# Designing a nanobody against a PhnB-like domain-containing protein

The surface this nanobody covers is an exposed β-strand, the loop that follows it, and parts of neighbouring strands, where greasy side chains lie among polar and backbone groups. It belongs to a PhnB-like domain-containing protein from the Telluria group. None of these binders has been made or tested, so all structures and outcomes are computed.

Target sequence: MQAIPTIYFPGLCAEALSFYRDILHAEVLFQLTAVPDGPPQYLQPGSPGMILRAGLRVGSTTLYLSGAEHAGDLAFRGFSVSLQLASADEAGRVLQALGEGGNIRVPLRATTLAEHYGVVIDRFGLHWTIEAGGTYARAA

Starting binder sequence: QVQLVESGGGLVRTGGSLRLSCAASGSVRRILSTKWYRQAPGLQREWIATIATEEFTFYASSVEGRFTGSRENEETVYLYLNNLEPEDTAVYYCEVEITGSSKSYWGQGTQVTVSS

Co-folded model of the target and the binder:
């Protein structure tokens, strides 16, 4: 059994994939795009070429991204994606890069969990928690 | 530049089998997905298969159960055509998406002819 999160970006999945791949140095493992007359069992309203699912490897974890439009507006609530980074410099770079067109809610600061902790909402509205330093960084 | 080569077509009798190959060369890092199409004379090009992963492989109803796609490696994908019928006669094309490119790539096609 394996639980893999799927994050929906209606109409914007290709843009989101490119954005995260570049910022996180992540690897696109596969990309399944819609075709005319494709398989009917999971048909969702959408254009040919829409990304039905792509696999994105972020460090040791995999995320699924989808452009399926059944979700309506982008509305990410009640969760964040936590990134545990090896250095303060990388945490600063990633926080600022994810914040382009978005909103840095918590600039990097020390907390009881990490020497460098920050919170950013990116241009798609996805919430990210950035952590580096402290017991996590020294353990790496 | 990425170049695609389809191969493995030919003449075969009804009930026979062929293995088509779609191979990418040039500056290819990884094939992310492959789509197979065919076009019979006088007809529109028809999607027949999509191979992304073992879990995400799909077929048109006209070929399901007879055609099987598989990835040989990061640069080559096969399509196995079994129990061929004269109606399968067509030029077969692959279209691939690769890492680091926002566009897909097409081959020149390979002819499959099924004789009765």
């Amino acid at each position: 059994m394996q639980a893999i999160p799927t994050i929906y970006f209606p109409g914007l999945c290709a843009e989101a994939l490119s954005f995260y791949r570049d910022i996180l140095h992540a690897e696109v493992l596969f990309q399944l795009t819609a075709v005319p007359d494709g398989p009917p069992q999971y048909l969702q309203p959408g254009s040919p070429g829409m990304i039905l699912r792509a696999g994105l490897r972020v460090g040791s974890t995999t995320l699924y991204l989808s452009g399926a439009e059944h979700a309506g507006d982008l509305a990410f609530r009640g969760f964040s994606v936590s990134l545990q980074l090896a250095s303060a410099d990388e945490a600063g770079r990633v926080l600022q890069a994810l914040g382009e067109g978005g909103n840095i809610r918590v600039p990097l600061r020390a907390t009881t969990l990490a020497e460098h902790y920050g919170v950013v909402i990116d241009r798609f509205g996805l919430h990210w928690t950035i952590e580096a330093g402290g017991t996590y960084a020294r353990a790496a | 530049q990425v170049q695609l080569v389809e191969s493995g077509g030919g003449l075969v009798r009804t009930g026979g089998s062929l293995r088509l190959s779609c191979a990418a060369s040039g500056s290819v890092r990884r094939i992310l997905s492959t789509k197979w199409y065919r076009q019979a004379p006088g007809l529109q090009r028809e999607w027949i298969a999509t191979i992304a992963t073992e879990e995400f492989t799909f077929y048109a109803s006209s070929v399901e159960g007879r055609f099987t796609g598989s990835r040989e490696n990061e640069e080559t994908v096969y399509l196995y055509l079994n129990n061929l019928e004269p109606e399968d006669t067509a030029v077969y094309y692959c279209e691939v998406e690769i890492t680091g490119s926002s566009k897909s790539y097409w081959g020149q096609g390979t002819q499959v002819t099924v004789s009765s």

Residues are numbered sequentially along each chain, without an antibody numbering scheme. Each candidate is built on and compared with the template, the best design so far.

At the outset, the binder's CDR1 lies along the target's strand from V28 to T33, and CDR2 covers the target's F30 and L32. The binder's framework residue W47 rests on the target's loop at V35, G38 and P39.

## Candidate 1

I'm curious: do L32R and S33I leave the target bound more firmly than the template does?

Prediction: No, far less firmly.

In the template's CDR1, L32 nestles against the target's V28, F30 and Q31, while S33 hydrogen-bonds to the backbone of that Q31. The candidate has no reliable modelled placement. Arginine brings charge to a largely greasy patch and isoleucine removes the hydroxyl, so either could be responsible.

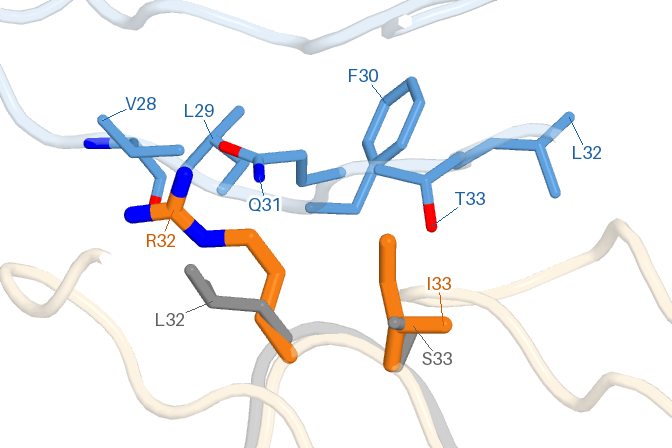
L32R and S33I, overlaid on the template's pose beside target residues V28 to T33, with old side chains gray, new ones orange and the target's residues blue. Throughout, dashed lines are the polar contacts of just the one model drawn; a bond that most other predictions lack is treated as absent in the text.

## Candidate 2

Would S33E make the binder better?

Prediction: Probably not; it looks unchanged.

The longer glutamate gives up serine's bond to the target's Q31 backbone. It lies along the target's Q31, L32 and T33 instead, hydrogen-bonding to both the backbone and side chain of T33. The binder's F56 also gains contact with the target's L32. These gains may merely offset the lost bond and the cost of drawing a charge out of water. The starting design remains the template.

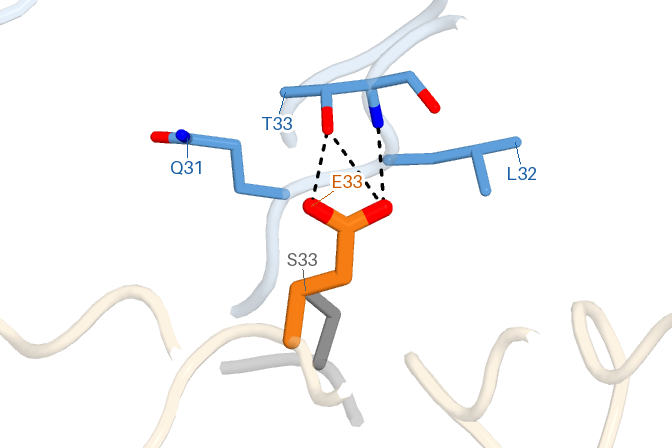
S33E beside the target's Q31, L32 and T33.

## Candidate 3

Do F56I and T99I compromise binding relative to the template?

Prediction: Yes, severely.

The binder's F56, in CDR2, lies against the target's F30 and R53, while T99, in CDR3, only grazes the target's V28. The candidate finds no dependable pose. A flat ring suits aromatic and arginine neighbours, so its loss is a plausible cause, though the two changes are not separated.

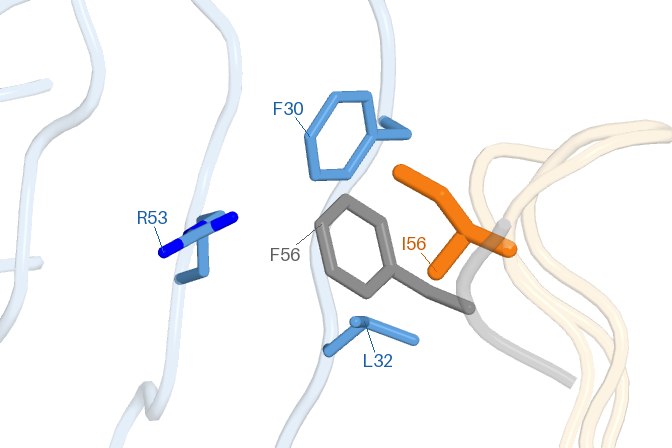
F56I with the target's F30, L32 and R53.

## Candidate 4

Could T53Y leave the target held more firmly than the template holds it?

Prediction: No, less firmly.

The binder's T53, in CDR2, sits against the target's F30. Tyrosine might seem a natural partner for that ring, but the model cannot place this candidate with confidence. The space may accommodate only a compact side chain.

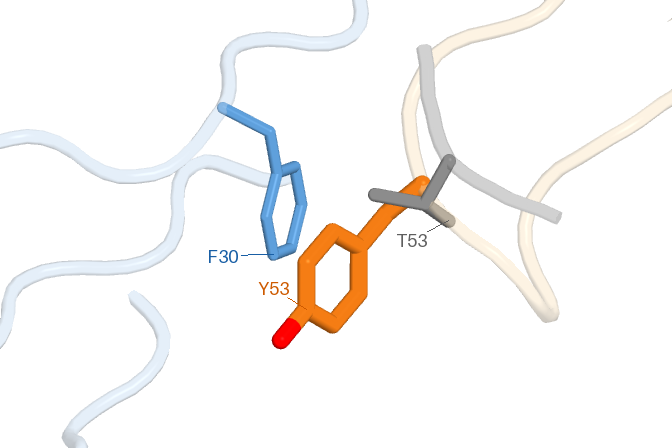
T53Y next to the target's F30.

## Candidate 5

Would F58Y with E97G improve the binder?

Prediction: Probably not; it looks much worse.

In the template, F58 of CDR2 rests on the target's L32 and P39, and E97 of CDR3 brushes the target's Q31 and T33. No trustworthy pose emerges after the changes. Tyrosine adds only a hydroxyl, whereas glycine removes a whole side chain and could loosen the base of CDR3. This pair alone cannot show which matters.

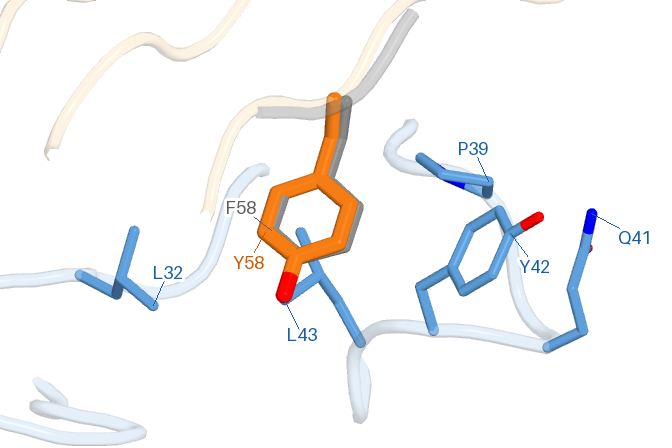
F58Y among the target's L32, P39, Q41, Y42 and L43.

## Candidate 6

Does T50N compromise binding relative to the template?

Prediction: Yes, it weakens it.

The binder's T50, in CDR2, makes only glancing contact with the target's L32. Asparagine trades a branched side chain for a more polar amide, and the resulting pose is too uncertain to read. So light an original contact does little to explain the loss.

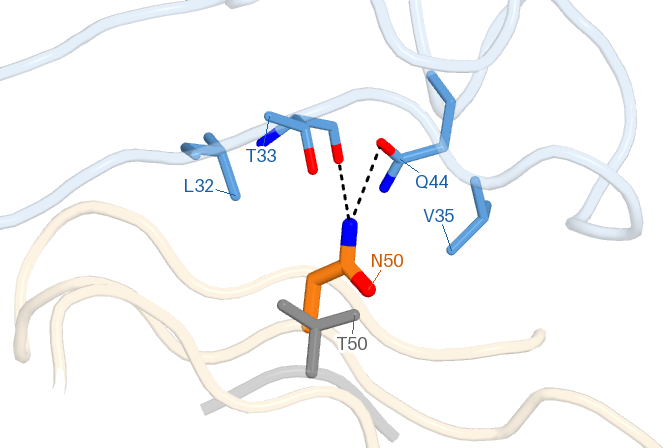
T50N near the target's L32, T33, V35 and Q44.

## Candidate 7

I'd appreciate your insight: do S33E and F58Y secure the target more firmly than the template does?

Prediction: Yes, more firmly.

The binder's E33 again exchanges serine's bond for packing along the target's Q31 to T33 and hydrogen bonds to T33. At binder position 58, the ring stays on the target's L32 and shifts its other contact from P39 to Y42.

Since S33E alone is neutral, the gain appears to come from adding tyrosine, possibly in cooperation with the glutamate. That also casts suspicion on E97G in candidate 5. Both S33E and F58Y enter the template.

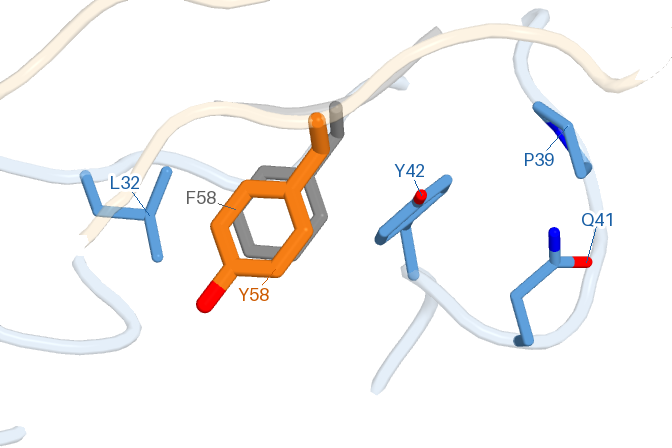
F58Y with the target's L32, P39, Q41 and Y42.

## Candidate 8

Would K35D and A52S make the binder better?

Prediction: Probably not; it looks far worse.

The binder's K35, in CDR1, hydrogen-bonds to the target's T33 and lies against V35. Its A52, in CDR2, touches the target's L32. The candidate lacks a credible pose. Aspartate shortens lysine's reach and reverses its charge near the binder's own E33, while serine puts a hydroxyl against a greasy residue. Either could be costly.

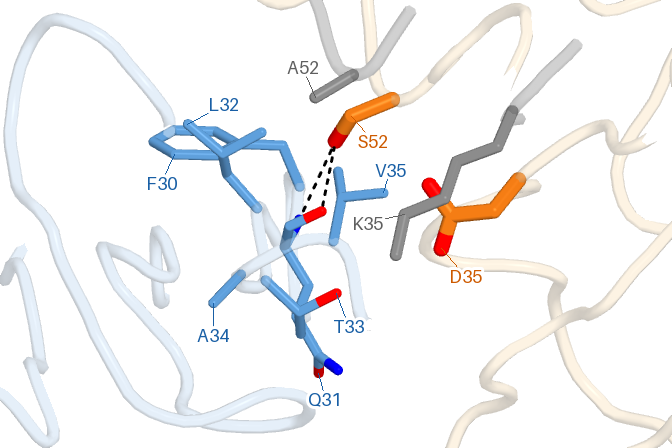
K35D and A52S along target residues F30 to V35.

## Candidate 9

Is binding compromised by L32E and E97W?

Prediction: Yes, heavily.

At binder position 32, glutamate keeps the backbone-to-backbone hydrogen bond with the target's Q31 and still meets V28 and F30, but no longer packs against Q31. At binder position 97, tryptophan presses on the target's Q31, which glutamate only skims.

The contacts largely survive, so their chemistry may be the problem. A carboxylate is a poor partner for valine and phenylalanine, although the bulky tryptophan could also contribute.

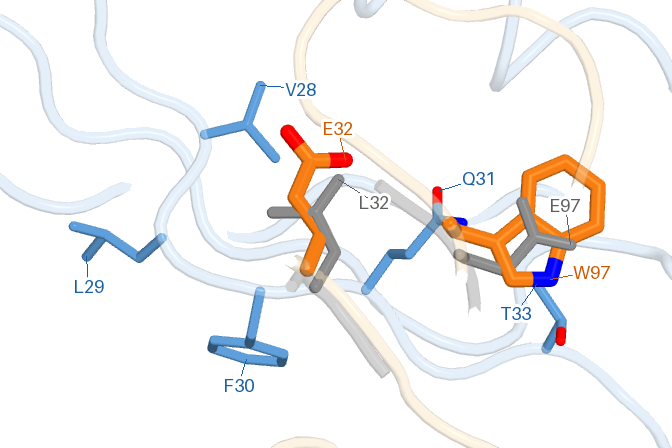
L32E and E97W beside the target's V28, L29, F30, Q31 and T33.

## Candidate 10

I wonder whether R30M and T53V leave the target bound more firmly than the template does. Do they?

Prediction: No, less firmly.

The binder's R30, in CDR1, forms a salt bridge with the target's E27. Methionine cannot, and settles against the target's L29. Valine at binder position 53 is about threonine's size and keeps the contact with the target's F30. The missing charge pair is the likelier explanation, though neither change is tried alone.

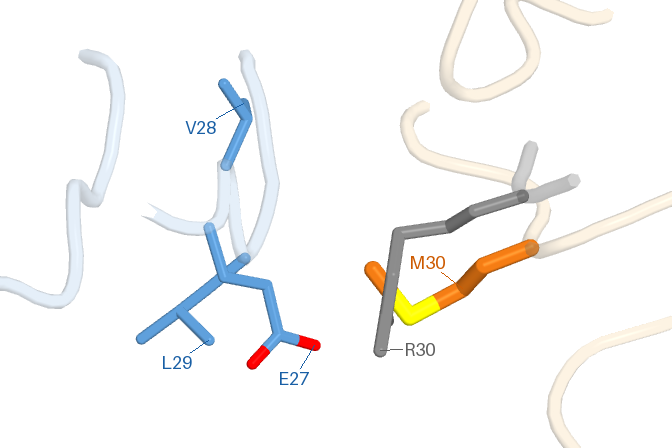
R30M near the target's E27, V28 and L29.

## Candidate 11

Would E33Y with E97Q give a better binder?

Prediction: Probably not; it looks much worse.

The template's E33 hydrogen-bonds to the target's T33, while its E97 has only marginal contact with the target's Q31. The candidate's placement is unreliable. Glutamine preserves the shape at position 97, so the more suspect change is the tyrosine, whose ring is unlikely to reproduce the carboxylate's bonds.

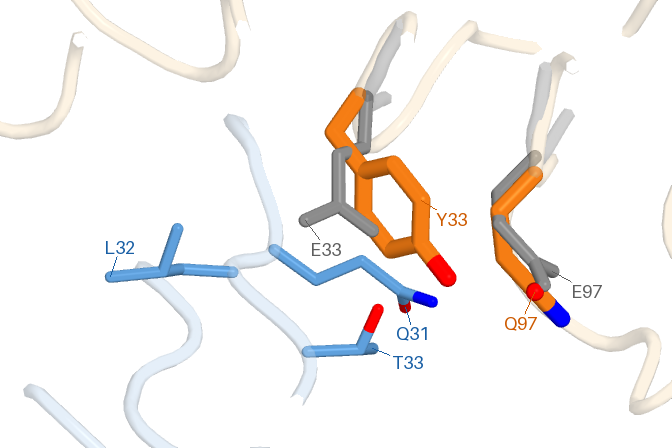
E33Y and E97Q, overlaid on the template's pose beside the target's Q31, L32 and T33.

## Candidate 12

Does E33T compromise binding relative to the template?

Prediction: Yes, greatly.

This single change removes the glutamate that runs along the target's Q31 to T33, and no convincing pose remains. Serine works here in the starting design, so shortness alone is an unlikely explanation. Threonine's branch next to the backbone may fit badly, an idea also consistent with the isoleucine in candidate 1.

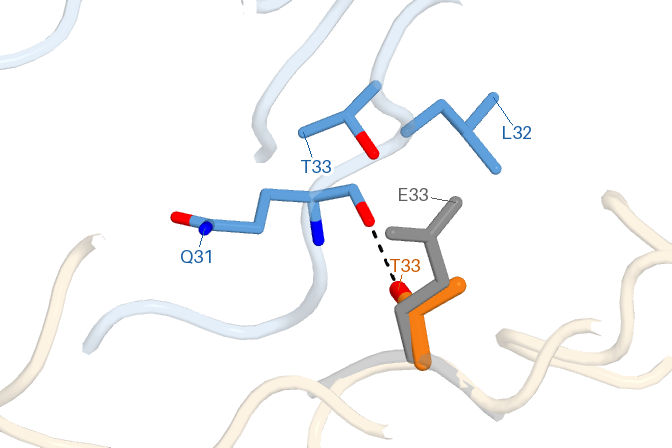
E33T alongside the target's Q31, L32 and T33.

## Candidate 13

Do A52L and Y58L leave the target more firmly bound than the template does?

Prediction: No, much less firmly.

The binder's A52 and Y58 both touch the target's L32, and Y58 also meets the target's Y42. With leucine at both positions, the model settles on no clear arrangement. One leucine may crowd a gap sized for alanine, and the other may cover less than a ring does. Their effects cannot be told apart.

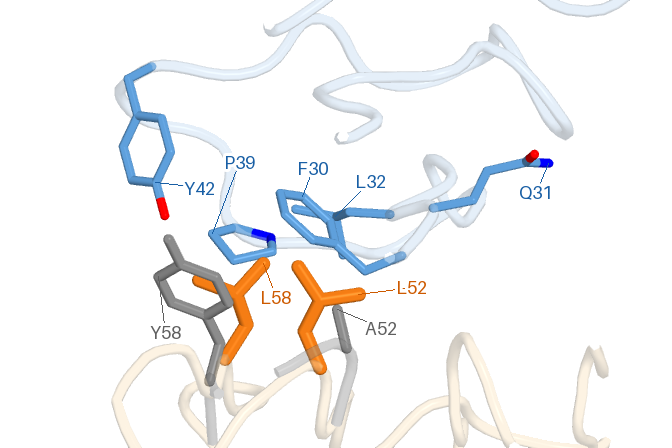
A52L and Y58L with the target's F30, Q31, L32, P39 and Y42.

## Candidate 14

Would T50P make the binder better?

Prediction: Probably not; it looks about the same.

Proline sits snugly against the target's L32 and V35, which the binder's T50 only brushes. The binder's Y58 also gains packing on the target's V35 and hydrogen bonds to the backbone at T33 and V35. The contacts do not explain the lack of gain, though proline could strain the binder's own backbone. The template stays as it is.

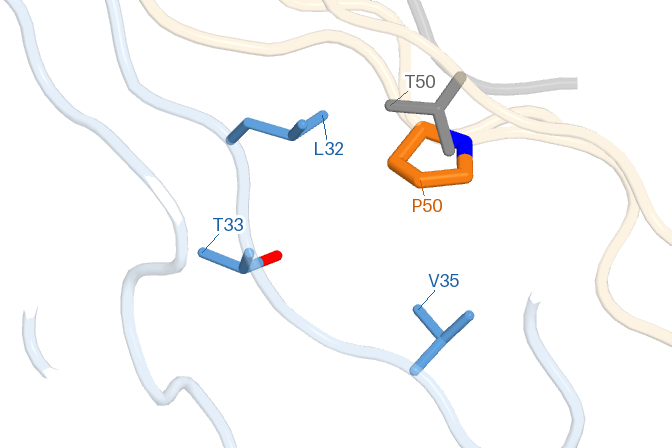
T50P beside the target's L32, T33 and V35.

## Candidate 15

Do E97S and G100T compromise binding relative to the template?

Prediction: No, they improve it.

Both changes lie in CDR3. The binder's S97 grazes the target's Q31 just as glutamate does. Its G100 has faint contact with the target's R21, and T100 has no consistent target contact at all.

The contacts do not account for the improvement. Removing a charge near the binder's E33 or stiffening CDR3 might help, but neither change can take the credit alone. Both are carried forward.

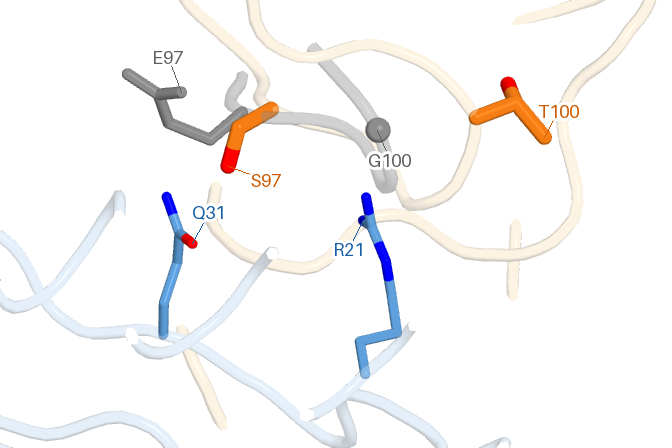
E97S and G100T with the target's R21 and Q31.

## Candidate 16

I'm curious: on the current template, does T50N leave the target bound more firmly?

Prediction: Yes, more firmly.

Where the binder's T50 only skims the target's L32 and V35, N50 hydrogen-bonds to the backbone of the target's T33. Elsewhere, the binder's R30 gains a bond to the target's V28 backbone, its A52 meets the target's F30, and its F56 reaches the target's Y64.

The same change is predicted to weaken binding in candidate 6, before E33, Y58, S97 and T100 are present. Those residues may settle the interface so that the amide can find its partner. T50N joins the template.

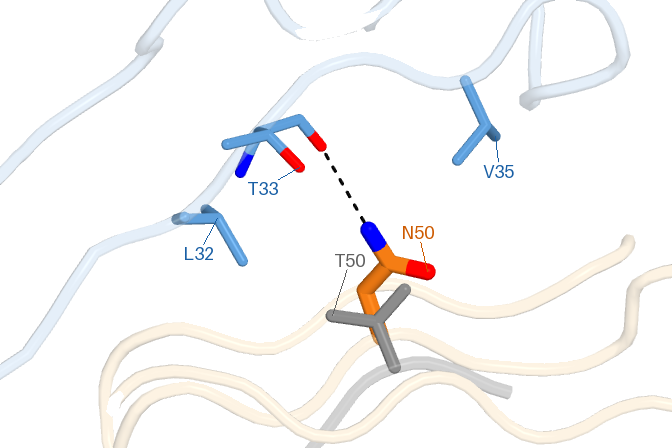
T50N next to the target's L32, T33 and V35.

## The final design

Candidate 16 is the best overall, carrying S33E, T50N, F58Y, E97S and G100T. It is predicted to bind far better than the starting design, with moderate confidence in the modelled interface.

Final binder sequence: QVQLVESGGGLVRTGGSLRLSCAASGSVRRILETKWYRQAPGLQREWIANIATEEFTYYASSVEGRFTGSRENEETVYLYLNNLEPEDTAVYYCEVSITTSSKSYWGQGTQVTVSS

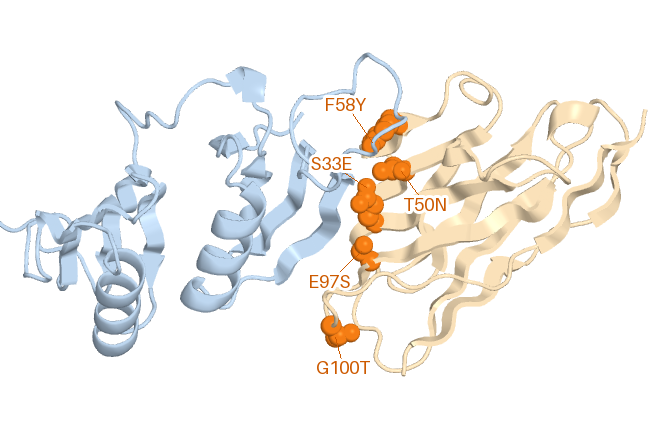
The whole final complex, with the target pale blue, the binder pale orange and side chains that differ from the start as orange spheres.

## What this target wants from a binder

The predictions favor a CDR1 that follows the target's exposed strand. The binder's R30 pairs with the target's E27, and its greasy L32 covers the target's V28 and F30 while bonding backbone to backbone with Q31. The target's T33 is the polar hub, served by the binder's E33, K35 and N50, with asparagine favored only alongside the other retained changes.

For the target's F30 and L32, the predictions favor compact residues at binder positions 52 and 53 and aromatic rings at 56 and 58. The binder's Y58 also reaches the target's Y42 and the backbone at T33 and V35, while its W47 covers the target's loop from V35 to P39. In CDR3, S97 and T100 are favored as a pair despite little contact.

The clearest things to avoid are threonine at binder position 33 and tyrosine at 53. Paired changes give less certain warnings against charge at 32, loss of the positive residues at 30 and 35, bulk at 33, 52 or 97, glycine at 97, and removal of the rings at 56 and 58.